The target was a histidine-containing phosphotransfer protein from Crotalaria pallida, and the starting binder was a 67-residue minibinder.

Target: MEDKEILDMLLCDTIQSMKQEGAVDDYFLSLYSFKDHTRDPFTLDVLTSFCADARDAFKILIQLLNEPVLNYKLVEEYIFKVKGSALSVGAPRLAQAITNLQLPFQSGASKEECLKALNQAEQEYNSLEDRFRVCIELERKIISGVRGWESSKEKTEFDGARNSDATVDSSKEADEKAKAKGKAKIV

Starting binder: MNEELKKIIREEAKKITDEEDFDELFRELREKLREEFEESGGSLKDFFLEALAIWRFMVEVLKELNR

Co-folded model of the target and the binder:
């Protein structure tokens, strides 16, 4: 569908669902209300960079915690790095999961306990990443779809099949909504 | 980041007793920064980069206090 209003509604619904789950907070929502965010792809860029950086940090933390001798300073650096990222986008569940790793690590918990907490934090991140990728994709469509609405996609079968007659108004057509365009496609 | 903010962070960091207090201080500073950028018409990109700079400086101060 070419309707920007539908895409905006889906984006809003996705954001509100994440808020209801506690995956993001009101601060995250405020990033979308910044005055120029819809015309500036910065929100898209921020989420994309966050996902790339966070995934890299988890990969490094897993590698570090699996080494025979822990580099405590470097592990702590990456813990703070991913925690700052989570707080800066407004992801409180992820931030808490990272704190649940940080505190035992700083208290000298075993490597196995730290890896368990890291895995739990990574599971929180994976869930968040899935939701952020939905937001990224919707926002990408909104930006490109606005510019591409003039393309010929819809002129084909659907609207191009218009009936100009009053001859048939009797029992018809409240349902032009589905003049099958032959696309059982998923978007 | 200006020197007044650095001074505030150093003074507030001395009052921090646990990790929750540290994270809350960042949330407070982040919110003040958001309000300033929204009112001044600043860009979201500049705001996000400045928020990360605040976090990094807070971590440096924490390391100094803990030695």
């Amino acid at each position: 569908m070419e309707d920007k209003e539908i895409l905006d509604m889906l984006l809003c619904d996705t954001i509100q669902s994440m808020k209801q789950e506690g995956a993001v907070d009101d601060y995250f929502l405020s990033l979308y209300s910044f005055k120029d965010h819809t015309r500036d792809p910065f929100t898209l860029d921020v989420l994309t960079s966050f996902c790339a950086d966070a995934r890299d940090a988890f990969k490094i933390l897993i590698q570090l915690l699996n080494e025979p001798v822990l580099n405590y300073k470097l592990v702590e650096e990456y813990i703070f790095k991913v925690k700052g990222s989570a707080l800066s986008v407004g992801a409180p569940r992820l931030a808490q999961a990272i704190t649940n790793l940080q505190l035992p690590f700083q208290s000298g918990a075993s490597k196995e306990e730290c890896l368990k907490a890291l895995n739990q934090a990574e599971q929180e991140y994976n869930s968040l990443e899935d939701r952020f990728r939905v937001c990224i994709e919707l926002e990408r469509k909104i930006i490109s779809g606005v510019r591409g609405w003039e393309s010929s996609k819809e002129k084909t079968e659907f609207d191009g099949a218009r009936n100009s007659d009053a001859t048939v108004d009797s029992s018809k057509e409240a349902d032009e909504k589905a003049k099958a365009k032959g696309k059982a496609k998923i978007v | 980041m200006n020197e007044e903010l650095k001074k505030i962070i150093r003074e507030e960091a001395k009052k921090i007793t646990d990790e929750e207090d540290f994270d809350e201080l960042f949330r407070e500073l982040r919110e003040k920064l958001r309000e300033e950028f929204e009112e001044s018409g600043g860009s979201l990109k500049d705001f996000f980069l400045e928020a990360l700079a605040i976090w990094r400086f807070m971590v440096e101060v924490l390391k100094e206090l803990n030695r």

The site was a largely helical surface, with target Y27, L31 and F34 on one side and F80, K83, G84 and L87 on the other. The binder met it with helices 2 and 3. All structures and outcomes here were computed rather than measured. Each trial mutated the baseline, the best design up to that point.

## Trial 1: E19Y+L52Y+K63N

Binder E19 formed a salt bridge with target K83 and contacted Q102 and L103. In helix 3, L52 lay against target S88 and K63 grazed E77. Predicted affinity was about unchanged, so the baseline stayed. Y19 gave up the salt bridge but hydrogen-bonded to target Q106, Y52 met G84, and N63 had no lasting partner. Gains and losses may have cancelled.

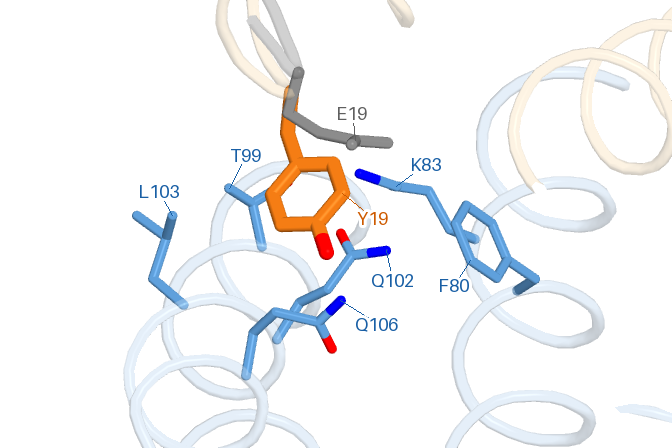
E19Y near target K83, Q102, L103 and Q106, with the old side chain gray, the new one orange and target residues blue. Only one of the repeated predictions is pictured each time, with dashes for its possible hydrogen bonds; a bond that most other predictions lack is treated as absent in the text.

## Trial 2: F26T+R30I

In helix 2, F26 rested on target L87, while R30 lay against Y27 and hydrogen-bonded to the L87 backbone. The pair hurt predicted binding badly, and no reliable pose emerged. Threonine offers less nonpolar surface and isoleucine's side chain cannot donate a hydrogen bond, so either could have been responsible.

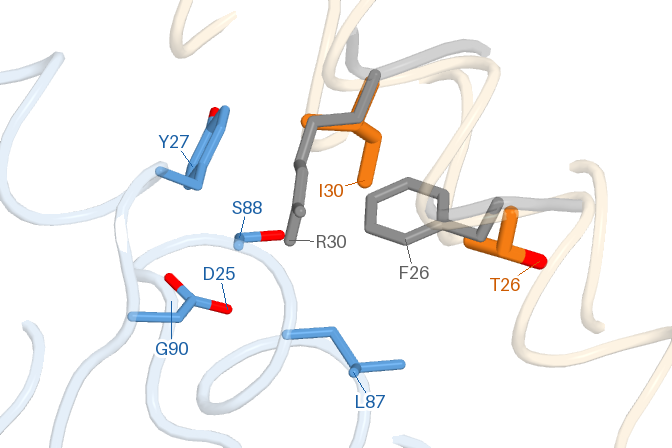
F26T+R30I laid onto the earlier pose, near target Y27 and L87.

## Trial 3: R34F

Binder R34, in helix 2, touched target Y27 and F34. The modeled complex suggested tighter binding, and R34F joined the baseline. In a shifted pose, the new ring kept both partners and added target S30 and L31. This largely nonpolar patch probably suited an aromatic ring better than a flexible, charged chain.

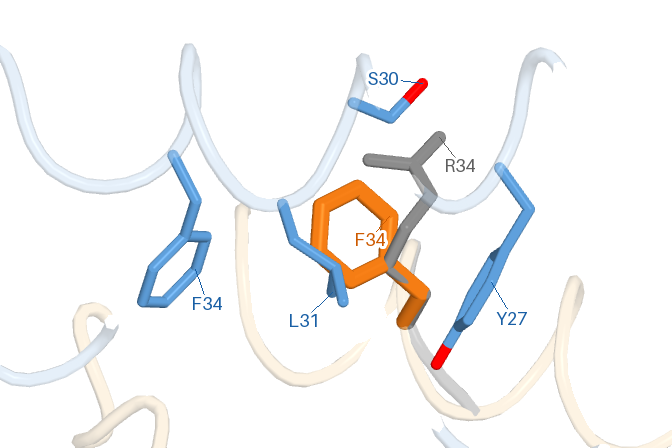
R34F with target Y27, S30, L31 and F34.

## Trial 4: K6L+L44W+E50Y

L44, in helix 3, lay against target F34 and F42; binder K6 and E50 had no stable contacts. Versus the baseline, this variant was predicted to bind far worse. W44 reached target L31, F42 and V46, while L6 and Y50 stayed unengaged. The pose moved, and binder D23 and F26 lost contacts with target L87 and S88, respectively. Tryptophan's bulk was a plausible cause, though it was not tested alone.

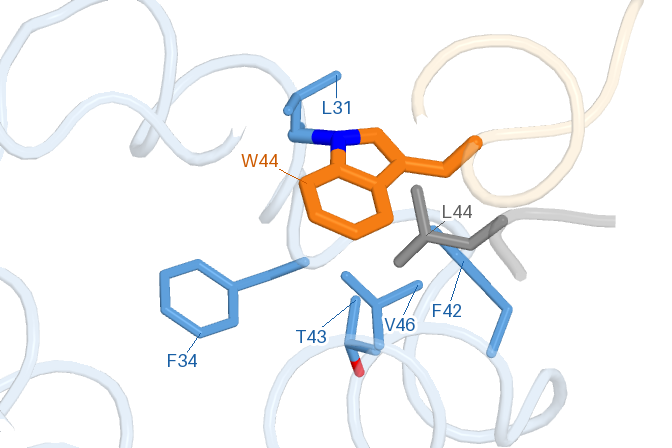
L44W among target L31, F34, F42 and V46.

## Trial 5: E38K+E60M

E38, in helix 2, touched target F34, while E60, in helix 3, had no regular partner. The prediction flagged an affinity gain, and both mutations were carried forward. K38 still touched target F34, M60 stayed unengaged, and binder L44 left that ring as the pose shifted. These contacts did not explain the gain, although removing two negative charges may have suited an acidic target.

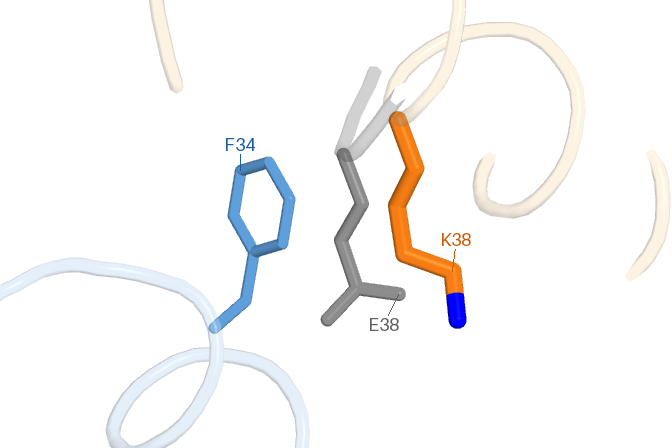
E38K beside target F34.

## Trial 6: F48Y+A51N+W55F

In helix 3, F48 contacted target V46, S88 and V89, and A51 brushed S88. W55 covered target F80, K83, G84 and L87 and hydrogen-bonded to the F80 backbone. The set helped predicted binding and entered the baseline.

Y48 exchanged target V89 for F50, N51 brushed Y27 and S88, and F55 kept the same partners without the hydrogen bond. In the shifted pose, binder R30 paired with target D25 and L52 met S85, while some other packing was lost. The rings may have seated better, but no single mutation could be credited.

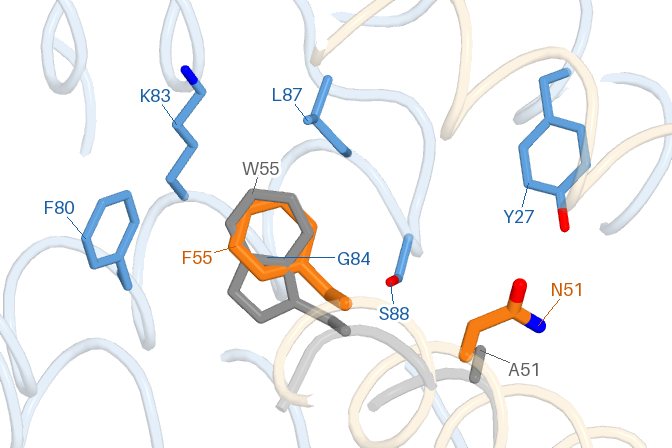
W55F+A51N near target Y27, F80, K83, G84, L87 and S88.

## Trial 7: F55L

Binder F55 spanned target F80, K83, G84 and L87. Modeling suggested that leucine loosened binding greatly, so phenylalanine stayed. L55 missed target K83, the pose shifted, and binder K63 lost a salt bridge with target E76. Glycine leaves an open surface at target G84, which a broad, flat ring probably covered better.

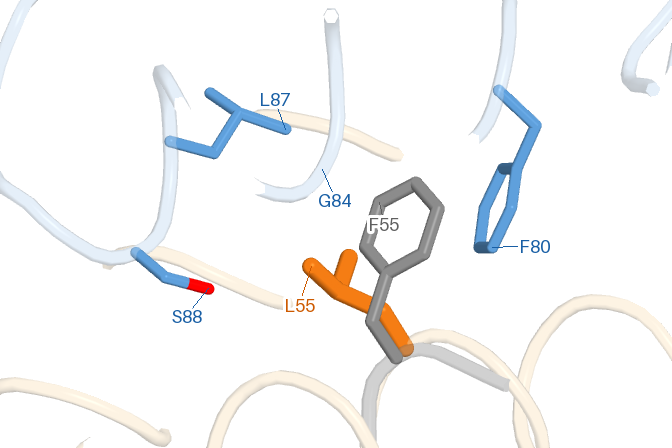
F55L against target F80, G84 and L87.

## Trial 8: R30F+Y48M+N51G

Binder R30 contacted target D25, Y27 and the L87 backbone, Y48 lay on V46, F50 and S88, and N51 made only glancing contacts. The variant was expected to bind far worse than the baseline. F30 packed against target Y27 and S88 without arginine's polar bonds, M48 merely grazed S49, and G51 had no steady partner. Lost bonds, lost packing and glycine's tendency to weaken helices could all have contributed.

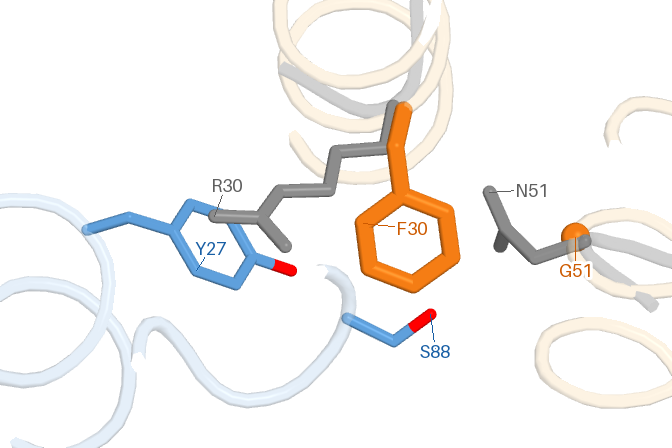
R30F+N51G near target Y27 and S88.

## Trial 9: R27W+S43K+K63E

Binder R27 skimmed target L87, the loop residue S43 skimmed D40, and K63 paired with E76. The prediction pointed to a large affinity loss, and the set was dropped. W27 packed against target L87, K43 found no partner, and E63 sat close to target E76. Turning attraction into repulsion was a likely cause, though not an isolated one.

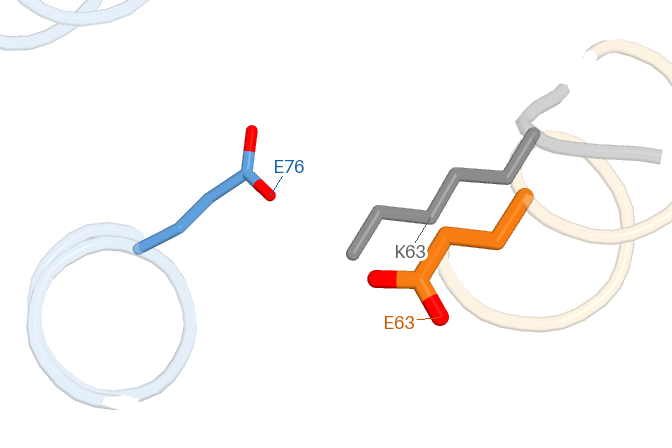
K63E beside target E76.

## Trial 10: K45R

Binder K45, in helix 3, lay against target D45. Arginine made little difference to predicted binding and was not kept. R45 retained that contact and added a hydrogen bond to target S49. Either long, positive side chain seemed adequate, and the extra bond brought no evident benefit.

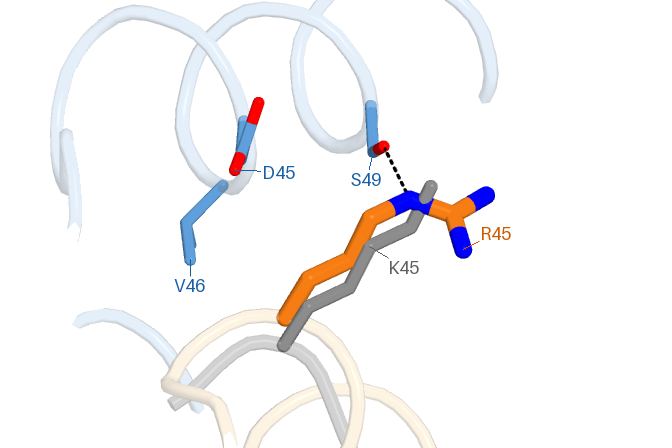
K45R near target D45, V46 and S49.

## Trial 11: Y48N

Binder Y48 sat against target V46, F50 and S88. The model indicated much weaker binding with asparagine and could not place the binder with confidence. A short, polar side chain presumably could not fill this mostly nonpolar space as phenylalanine and tyrosine had.

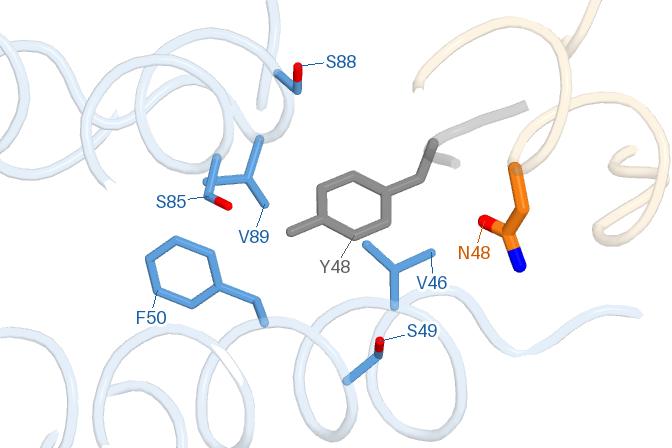
Y48N laid onto the earlier pose, near target V46, F50 and S88.

## Trial 12: E19Q

Binder E19 held a salt bridge to target K83 and a hydrogen bond to Q102. The variant was predicted to bind about as well as the baseline, which stayed. Q19 kept only the Q102 interaction. As in trial 1, the charge seemed dispensable, perhaps because binder D23 also paired with target K83.

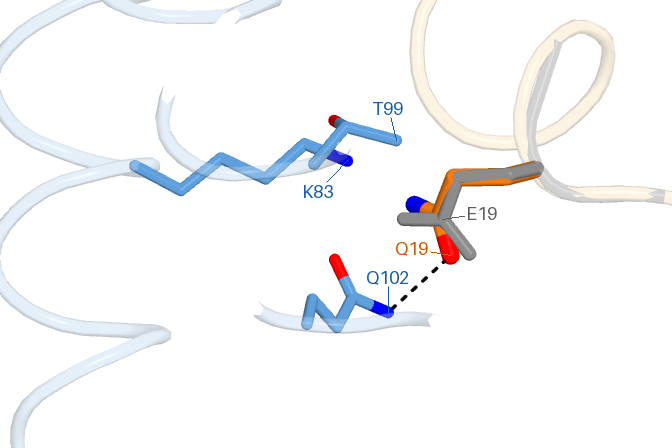
E19Q near target K83, T99 and Q102.

## Trial 13: R27M+E31A

In helix 2, R27 lightly touched target L87 and E31 lay against Y27. Little change in affinity was predicted, and neither mutation was kept. M27 packed against target L87, while A31 lost contact. Either both positions mattered little or the changes offset each other.

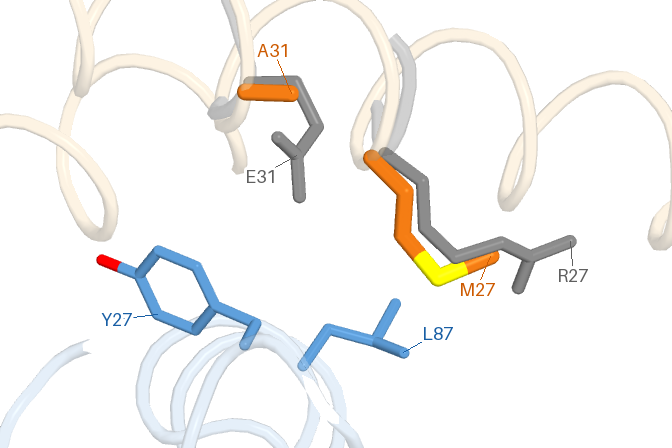
R27M+E31A near target Y27 and L87.

## Trial 14: F34L+S43K

Binder F34 covered target Y27, S30, L31 and F34, and S43 brushed D40. The pair hurt predicted binding and was set aside. L34 no longer reached target F34, and K43 again had no partner. Losing the contact between the rings fitted the lesson of trial 3, although S43K may have shared the blame.

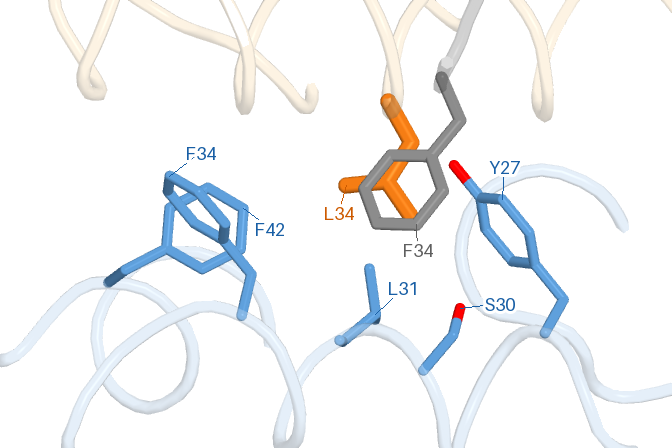
F34L with target Y27, S30, L31 and F34.

## Trial 15: L44H+K45D+V59F

Binder L44 contacted target K35, D40 and F42, K45 touched D45, and V59 rested on F80. The modeled complex suggested far looser binding, and the baseline stood. The binder adopted a different pose, with H44 on target L87, F59 on F34, K35 and F42, and binder D45 unengaged. Added polarity, charge repulsion or extra bulk may have spoiled the original fit.

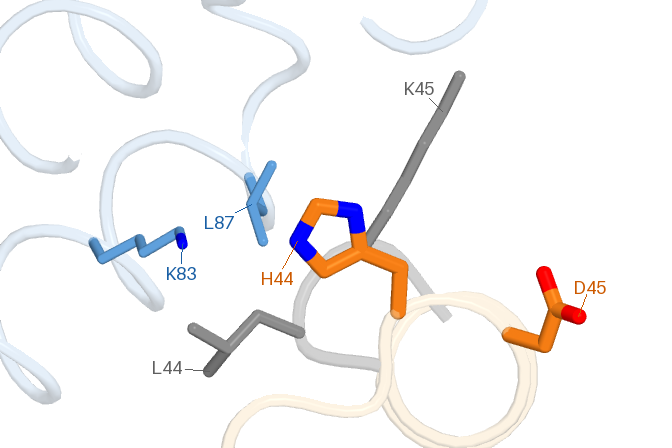
L44H+K45D with target K83 and L87.

## Trial 16: R27W+F47M+F55N

Binder R27 grazed target L87, F47 lay on L31, and F55 covered the surface around G84. Predicted binding was far worse than the baseline's, with no dependable pose. Trial 7 made the loss of the ring at position 55 a strong suspect, but the other mutations could also have contributed.

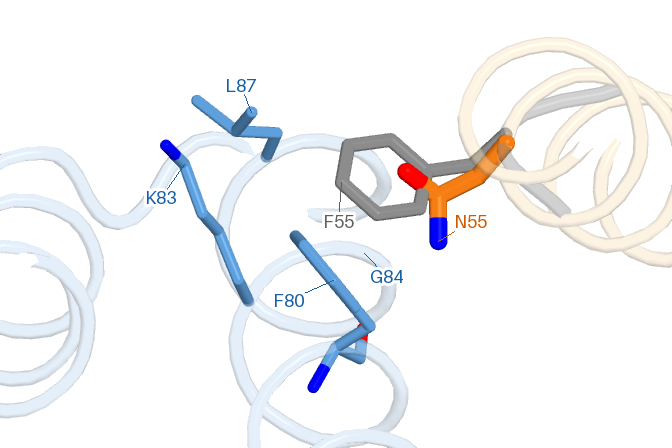
F55N laid onto the earlier pose, near target F80, K83, G84 and L87.

## What the target wanted

The best design came from trial 6 and carried R34F+E38K+F48Y+A51N+W55F+E60M. It had a confidently modeled interface and was predicted to bind far better than the start.

Final binder: MNEELKKIIREEAKKITDEEDFDELFRELREKLFEEFKESGGSLKDFYLENLAIFRFMVMVLKELNR

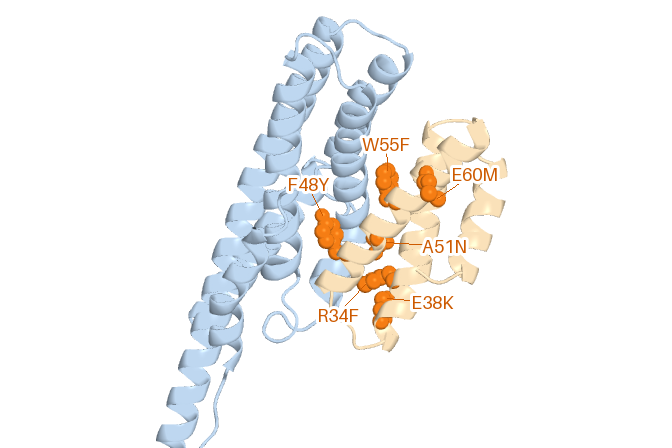
The final complex, with the target pale blue, the binder pale orange and the mutated side chains as orange spheres.

The predictions favored aromatic rings at three binder positions: 34 against target Y27, L31 and F34; 48 against V46 and F50; and 55 across F80, K83, G84 and L87. With less certainty, because they were changed only in combination, they favored keeping binder F26, L44, F47 and V59 for nonpolar packing, R30 for target D25 and the L87 backbone, and K63 for target E76. Binder position 19 tolerated glutamine, and position 45 tolerated arginine.

The clearest thing to avoid was replacing the rings at binder positions 48 and 55 with smaller side chains. Tryptophan or histidine at 44, and acidic residues facing target D45 or E76, also appeared only in variants predicted to bind far worse.